Mutating a nanobody against a tetratricopeptide repeat protein

The target, a tetratricopeptide repeat protein from Pseudomonadota: DNADIYNSRCWLRATTGTDLKGALEDCNNSLKLKPDEANTLDSRGLVNTKLGLYDKAVADYSAALKLKETAGALYGRGLAKRLGGDKEGGDIDIARAVKIDANVGKDYSSYGL

The starting nanobody, numbered sequentially along its chain: EVQLVESGGGQVETGGSLRLSCQASGSLSSLKFVAWFRQRPGKEREFVATIFIKSSITTYGSSVKGRFTISRDNAKSTVYLQMNSLKPEDTAVYYCYAFYSRRNSWGQGTQVTVSS

Predicted complex (target, then binder):
Amino acid sequence: DNADIYNSRCWLRATTGTDLKGALEDCNNSLKLKPDEANTLDSRGLVNTKLGLYDKAVADYSAALKLKETAGALYGRGLAKRLGGDKEGGDIDIARAVKIDANVGKDYSSYGL
Amino acid sequence: EVQLVESGGGQVETGGSLRLSCQASGSLSSLKFVAWFRQRPGKEREFVATIFIKSSITTYGSSVKGRFTISRDNAKSTVYLQMNSLKPEDTAVYYCYAFYSRRNSWGQGTQVTVSS
Repeated sequence: DNADIYNSRCWLRATTGTDLKGALEDCNNSLKLKPDEANTLDSRGLVNTKLGLYDKAVADYSAALKLKETAGALYGRGLAKRLGGDKEGGDIDIARAVKIDANVGKDYSSYGL
Repeated sequence: EVQLVESGGGQVETGGSLRLSCQASGSLSSLKFVAWFRQRPGKEREFVATIFIKSSITTYGSSVKGRFTISRDNAKSTVYLQMNSLKPEDTAVYYCYAFYSRRNSWGQGTQVTVSS
């Protein structure tokens, strides 16, 4: 369906860094169709992190975590917090993420972070 | 984890054509989409084309639209990039990319060289 296509393209653009404004539009369109999708909120968090919009990234990851606790969203929120100036809060999120999935840092390195 | 192997690269004259192949280690049906990216000399990797496996919807980068066509053969677990009307600026290493279950895979790349 259209929401899945938008989220998938958002993720493609976010992880490769090839069109972050387009990625943001894709994630927004996906969320208009399915507002409470943890995967899409996670994806938009990554887009906002790469755009330097750290407060927005933290909000997106927090909304995703409210729906479903995942290592990916915790790690992403942790990075966004650190980049936005909250090193201690970020480290707490990162430590929790690694406890859930020891490989999550490698995943994020593959995304260019 | 899905393995991707690109082939079909080579040298071709301006105006010529090449067809790239990307063979996946498992069924294409397990993937959400497959894409081609390229890295031109001294440039960052850039998007070329995507095919969404379930819907068969395709999208293209503006510099290749109308000249390149992405397609697939499910029986061979292979995605193709037909490149027509090639220009010297299409010279690059072309990479296959797949997205599945929040993970991604990259191939090792295949060189395309377009001579003047």

All structures and binding changes here are computed predictions, not measurements.

Trial 1. Does the binder gain or lose affinity with Phe52 to Tyr in CDR2 and Arg102 to Gln in CDR3? Result: It is predicted to lose affinity, so the starting design remains the incumbent, the best so far. There, Phe52 rests on target Ile5 and Ser8, and Arg102 forms a salt bridge with target Asp42. Glutamine lacks the charge for that bridge, but the variant has no reliable pose, so the cause is uncertain.

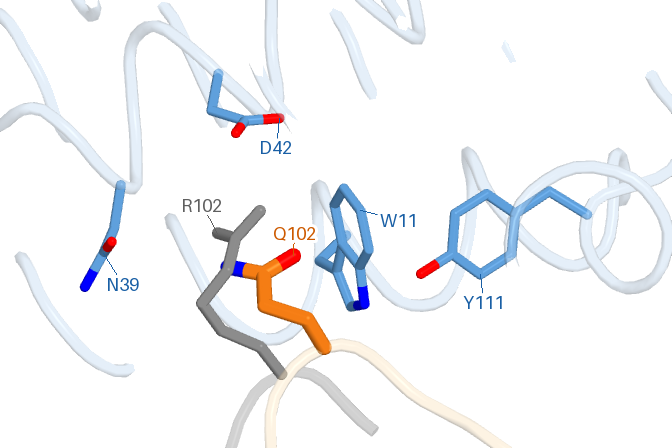
Arg102 to Gln near target Trp11, Asn39, Asp42 and Tyr111, with the old side chain gray, the new one orange and target residues blue. The close-ups each come from a single predicted structure, whose polar contacts are dashed; the description keeps to bonds found in a majority of the models.

Trial 2. What happens to binding with Ser55 to Arg in CDR2, plus Phe99 to Tyr and Arg102 to Leu in CDR3? Result: It likely goes down, and the incumbent stays. Binder Ser55 has no stable contact to lose, whereas Phe99 lies against target Trp11. Leucine cannot pair with target Asp42, which may matter, though the variant cannot be placed with confidence.

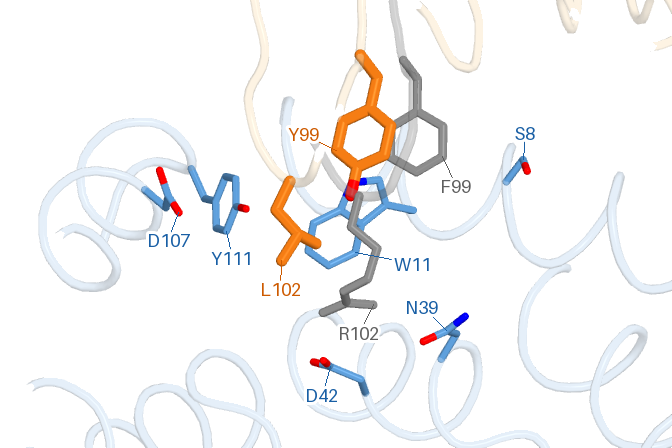
Arg102 to Leu and Phe99 to Tyr, with target Trp11, Asp42 and their neighbours.

Trial 3. Are Phe33 to Leu in CDR1, with Tyr97 to His and Arg102 to Pro in CDR3, favourable for binding? Result: No, they are predicted to be unfavourable and are dropped. In the incumbent, Phe33 covers target Ser8 and Leu12, while Tyr97 meets target Leu12 and Thr16 and hydrogen-bonds to Thr15. Proline removes a charge and constrains the loop, but no dependable pose shows which mutation hurts.

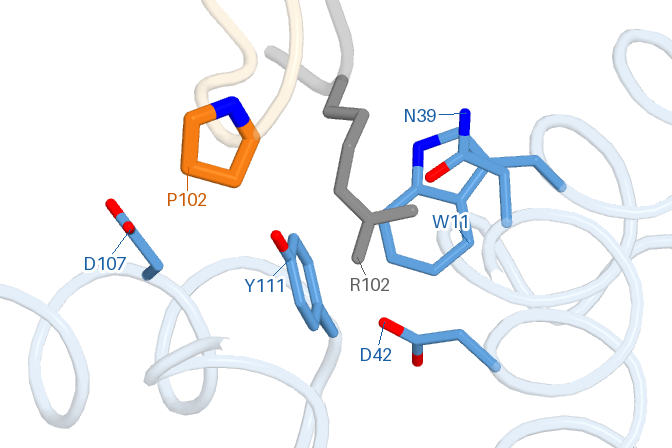
Arg102 to Pro, with target Trp11, Asn39, Asp42, Asp107 and Tyr111.

Trial 4. Is affinity gained or lost with Phe52 to Asn, Arg102 to Lys and, also in CDR3, Asn104 to Ile? Result: A gain is predicted, and this becomes the incumbent. Ile104 packs against target Thr15, Ser110 and Tyr111, which asparagine only grazed. Lys102 trades the salt bridge for a backbone hydrogen bond with target Tyr111, and binder Arg103 now leans on target Asp107. Asn52 gives up the contacts of Phe52. The added nonpolar packing may outweigh that loss, though no mutation can be credited alone.

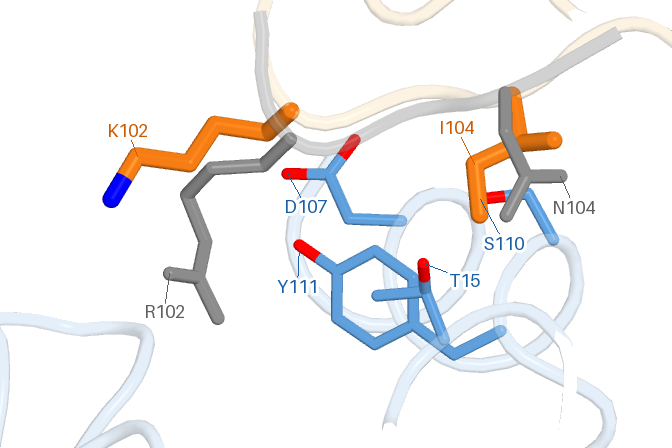
Arg102 to Lys and Asn104 to Ile near target Thr15, Asp107, Ser110 and Tyr111, with the old binder laid onto the new pose.

Trial 5. How does binding respond to Ala35 to Val in CDR1, Lys102 to Tyr and Ile104 to Asn? Result: It likely falls sharply, so the incumbent holds. No trustworthy pose emerges. The variant removes both the charge at 102 and the isoleucine that packs on target Thr15, Ser110 and Tyr111, and it adds bulk beside target Leu12. Any of these could contribute.

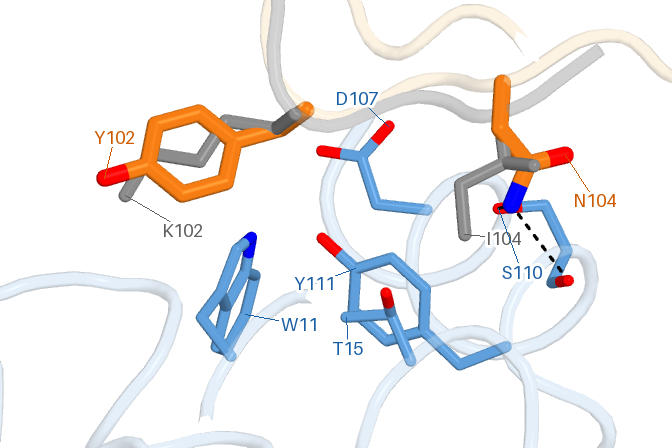
Lys102 to Tyr and Ile104 to Asn, with target Trp11, Thr15, Asp107, Ser110 and Tyr111.

Trial 6. Do Phe33 to Leu, Tyr97 to Phe and Phe99 to Leu favour binding? Result: Yes, strongly in the prediction, and all three are carried forward. Both leucines reach target Ser8 while keeping the old partners, Leu12 for position 33 and Trp11 for position 99. Phe97 still covers target Leu12 and Thr16 but loses the hydrogen bond to Thr15. Binder Lys102 gains hydrogen bonds with target Trp11, Asn39 and Ser43, suggesting that the reshaped nonpolar patch lets CDR3 settle better.

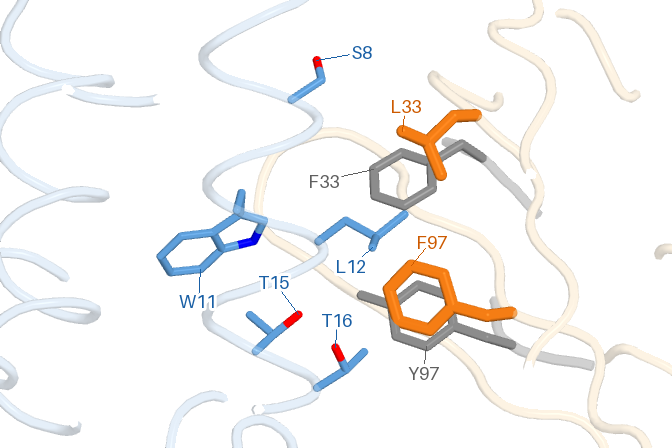
Tyr97 to Phe and Phe33 to Leu, with target Ser8, Trp11, Leu12, Thr15 and Thr16.

Trial 7. Does affinity rise or fall with Leu33 to Pro and Ser55 to Gln? Result: It is predicted to fall steeply, and neither is kept. Pro33 holds target Leu12 but misses Ser8. Binder Leu99 also leaves Ser8, and Lys102 loses its backbone hydrogen bond with target Trp11. Binder Gln55 and Ile57 now pack on target Ile5, apparently too little to offset the looser centre.

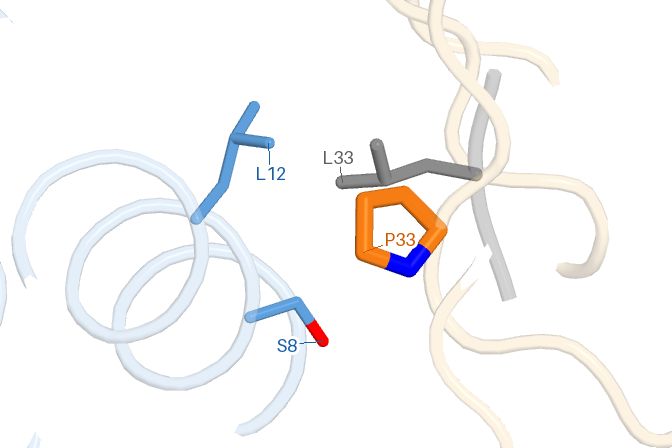
Leu33 to Pro, with target Ser8 and Leu12.

Trial 8. What becomes of binding with Lys32 to Gly in CDR1, plus Phe97 to Leu and Ser101 to Asn in CDR3? Result: It likely drops a long way, leaving the incumbent in place. Glycine forfeits the salt bridge to target Asp4 and contact with Ser8. Leu97 only brushes target Leu12 and Thr16, suggesting that this spot needs a ring's reach. Asn101 loses a faint touch on target Trp11, and binder Ile104 slips off target Tyr111.

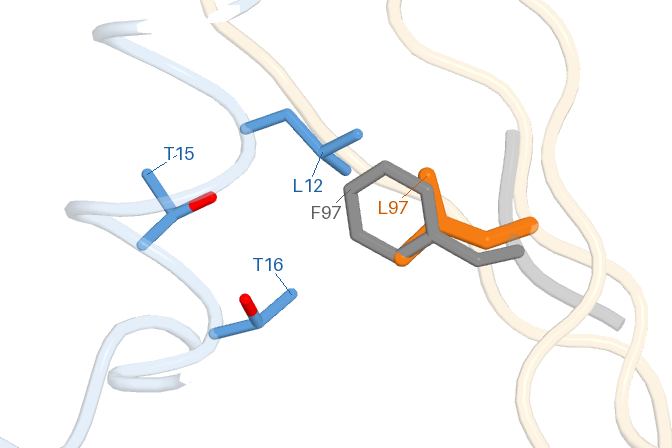
Phe97 to Leu, with target Leu12, Thr15 and Thr16.

Trial 9. Is Ala35 to Glu a favourable mutation? Result: No, it is predicted to be very unfavourable and is discarded. Binder Ala35 sits just within reach of target Leu12. The variant has no credible pose, but a larger, charged side chain plausibly fits badly beside that hydrophobic residue, where it would shed water without finding a partner.

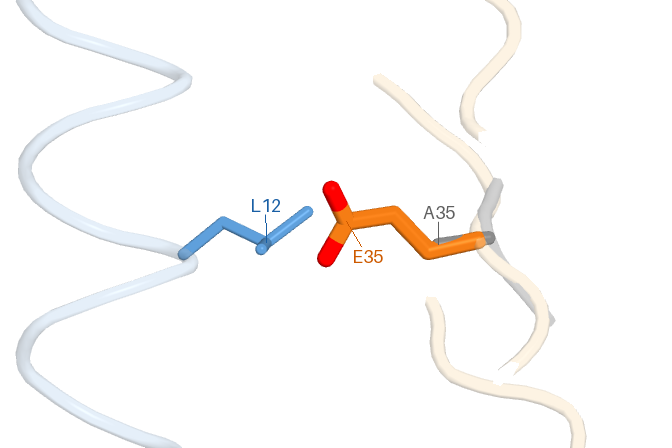
Ala35 to Glu beside target Leu12, with the variant laid onto the earlier design's pose.

Trial 10. Does the Asn52 to Phe variant gain or lose affinity? Result: It is predicted to gain, and it takes over as the incumbent. Asparagine hardly meets target Ile5, whereas the restored ring packs on Ile5 and Ser8, probably burying more nonpolar surface. Since this mutation stands alone, it suggests that trial 4 improved despite losing Phe52.

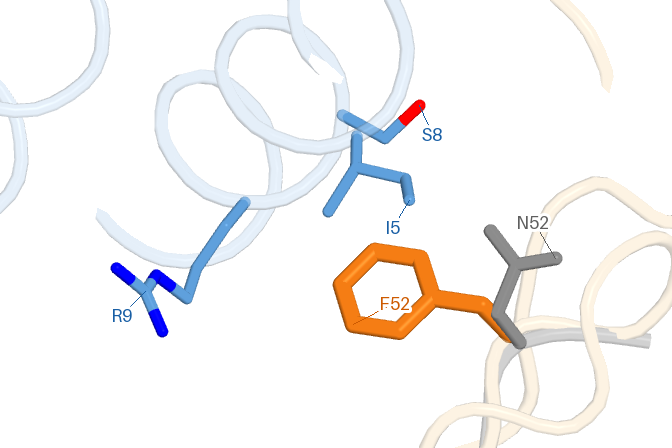
Asn52 to Phe, with target Ile5, Ser8 and Arg9.

Trial 11. What happens to binding with Lys32 to Glu, Thr50 to Gly in CDR2, and Phe97 to His? Result: It likely goes far down, and the incumbent stays. Glu32 breaks the salt bridge with target Asp4 and may repel it. The smaller, more polar His97 keeps target Leu12 but loses Thr16, and Gly50 gives up a light touch on Leu12. Binder Phe47 picks up Leu12, but Leu33 leaves target Ser8 and Lys102 loses a hydrogen bond to target Asn39.

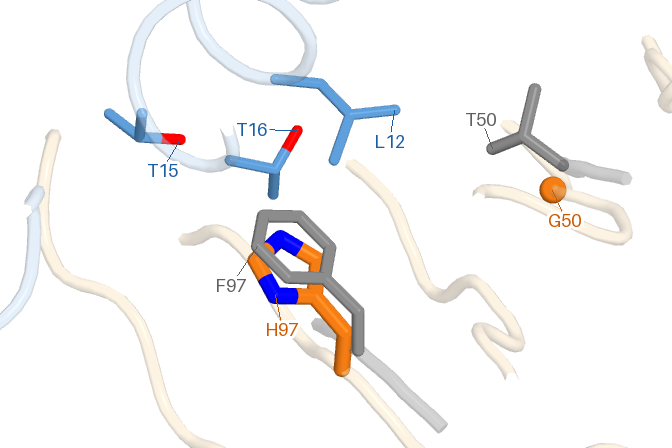
Phe97 to His and Thr50 to Gly, with target Leu12, Thr15 and Thr16.

Trial 12. Would Leu33 to Asp, Thr50 to Ile and Leu99 to Phe help binding? Result: No, the set is predicted to be very harmful and is dropped. The incumbent's Leu33 covers target Ser8 and Leu12, and its Leu99 covers Ser8 and Trp11. A charged aspartate against Leu12 is a plausible culprit, but without a reliable pose the three mutations cannot be separated.

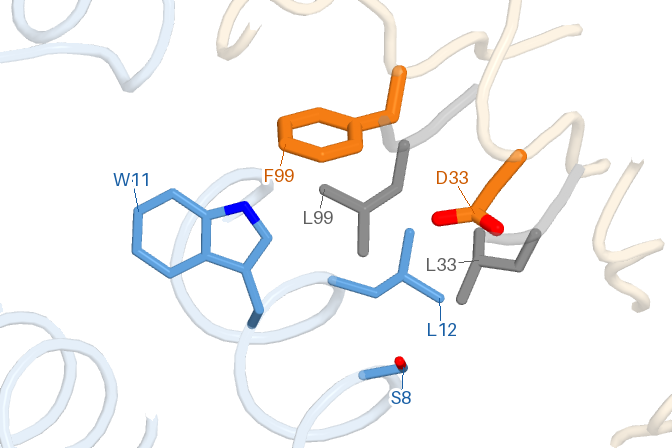
Leu99 to Phe and Leu33 to Asp, with target Ser8, Trp11 and Leu12.

Trial 13. Is affinity gained or lost with Lys102 to Gln? Result: A large loss is predicted, so lysine stays. In the incumbent it lies along target Trp11, Asn39 and Asp42, hydrogen-bonds to Asn39 and Ser43, and forms a salt bridge with Asp42. Glutamine keeps the backbone hydrogen bonds with target Trp11 and Tyr111 and some packing, but loses the other polar links. Binder Arg103 and Ile104 also lose packing on target Asp107 and Ser110, respectively. Lysine's charged tip appears to anchor the loop.

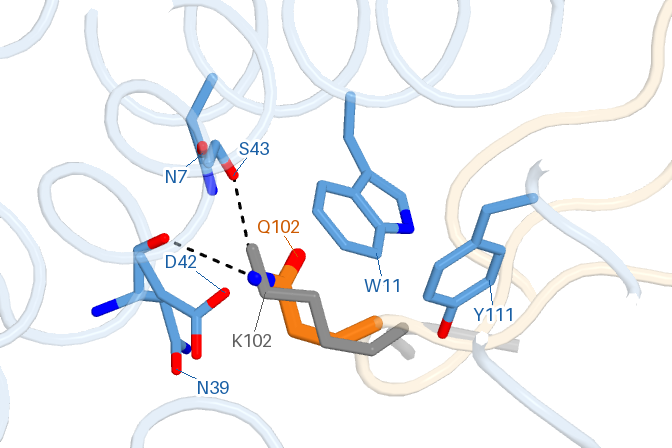
Lys102 to Gln, with target Trp11, Asn39, Asp42, Ser43 and their neighbours.

Trial 14. How does binding fare with Phe97 to Gln and Lys102 to Val? Result: It likely weakens greatly, and the incumbent holds. No pose is dependable, so the explanation rests on chemistry. Valine has neither the length nor the charge to pair with target Asp42, and glutamine replaces the ring over target Leu12 and Thr16 with a polar group.

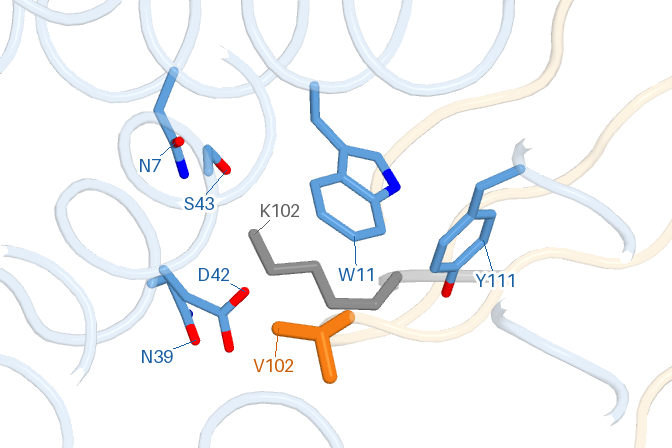
Lys102 to Val, with target Trp11, Asn39, Asp42, Ser43 and their neighbours.

Trial 15. Are Leu33 to His, Ser55 to Gly and Ile104 to Leu favourable? Result: No, they are predicted to be strongly unfavourable, and none is kept. His33 retains target Ser8 but loses Leu12, Leu104 retains target Thr15 and Tyr111 but loses Ser110, and Gly55 no longer grazes target Ile5. The salt bridge from binder Lys32 to target Asp4 and the backbone hydrogen bond between Lys102 and target Trp11 also vanish, suggesting a poorer fit across the interface.

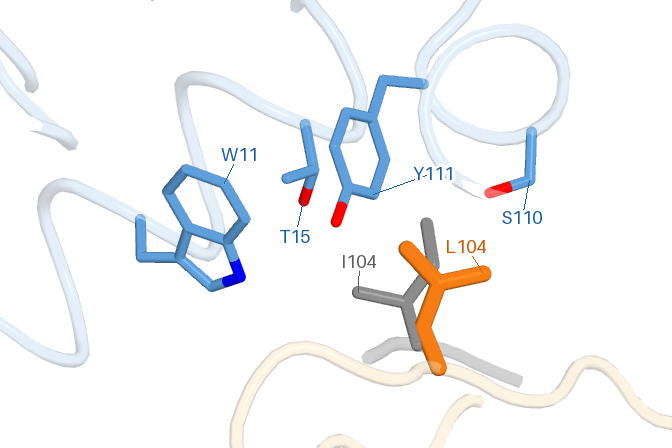
Ile104 to Leu, with target Trp11, Thr15, Ser110 and Tyr111.

Trial 16. Does affinity rise or fall with Leu33 to Asn, Ile57 to Leu in CDR2, and Phe97 to Gly? Result: A steep fall is predicted, so the incumbent remains. Binder Ile57 only skims target Ile5, but Leu33 and Phe97 both press on target Leu12. A polar amide and a missing side chain probably leave that leucine poorly covered, although the variant yields no convincing pose.

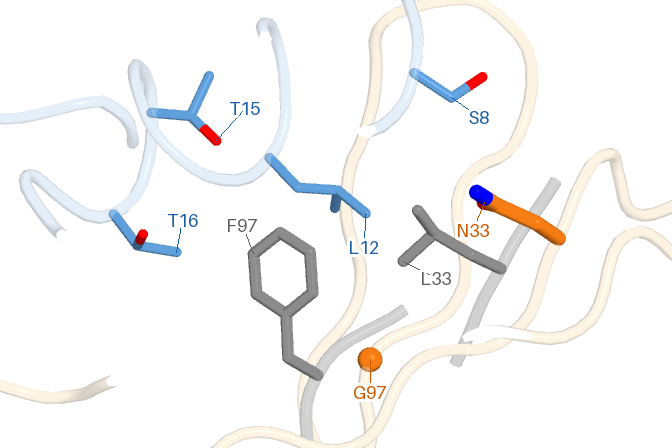
Leu33 to Asn and Phe97 to Gly, with target Ser8, Leu12, Thr15 and Thr16.

Trial 17. What happens to binding with Ser55 to Ala and Leu99 to Phe? Result: It likely goes up, and the variant becomes the incumbent. Phe99 keeps target Ser8 and Trp11 and extends to Leu12, while Ala55 touches target Ile5 as lightly as serine does. The larger ring is the likelier cause, though it is not tested alone. Its presence here suggests that the loss in trial 12 owes more to the other two mutations.

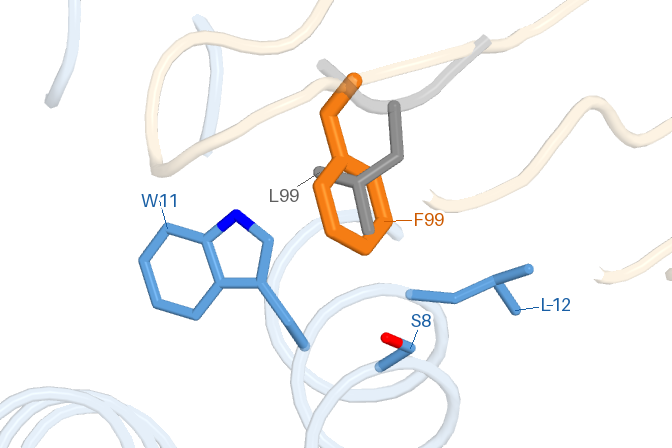
Leu99 to Phe, with target Ser8, Trp11 and Leu12.

The design from trial 17 is the overall best, predicted to bind far better than the start, with a confidently modelled interface. Its net mutations are Phe33 to Leu, Ser55 to Ala, Tyr97 to Phe, Arg102 to Lys and Asn104 to Ile.

Its sequence: EVQLVESGGGQVETGGSLRLSCQASGSLSSLKLVAWFRQRPGKEREFVATIFIKASITTYGSSVKGRFTISRDNAKSTVYLQMNSLKPEDTAVYYCFAFYSKRISWGQGTQVTVSS

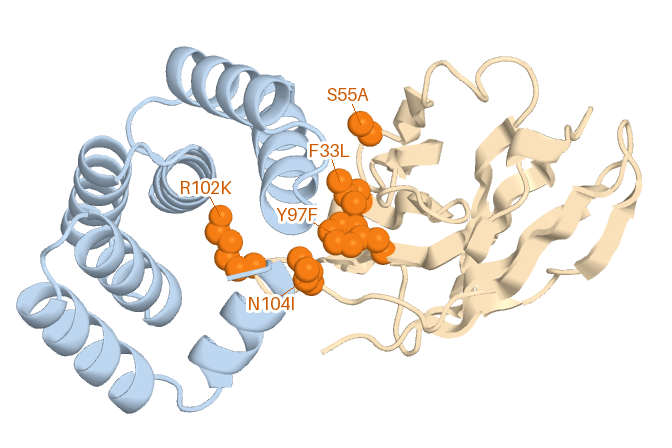
The final complex, with the target pale blue, the binder pale orange and side chains that differ from the start as orange spheres.

The predictions favour a binder that covers the target's helical face around Ser8, Trp11, Leu12 and Thr16 with nonpolar side chains. Leucine at binder position 33 and phenylalanine at 97 and 99 supply these, supported by framework Phe37 and Trp106. Phenylalanine at 52 extends the cover to target Ile5 and Arg9, and isoleucine at 104 fits against target Thr15, Ser110 and Tyr111.

Around that patch, the predictions favour positive charges facing target aspartates. Binder Lys102 has the clearest support, pairing with target Asp42 and hydrogen-bonding to Asn39 and Ser43. Binder Lys32 pairs with target Asp4, and Arg103 with target Asp101 and Asp107.

They disfavour an uncharged residue at binder position 102 and glutamate at 35, both seen in single mutations. With less certainty, because the mutations come in groups, they also disfavour proline or polar residues at 33, smaller or more polar replacements for Phe97, and giving up Lys32 or Ile104.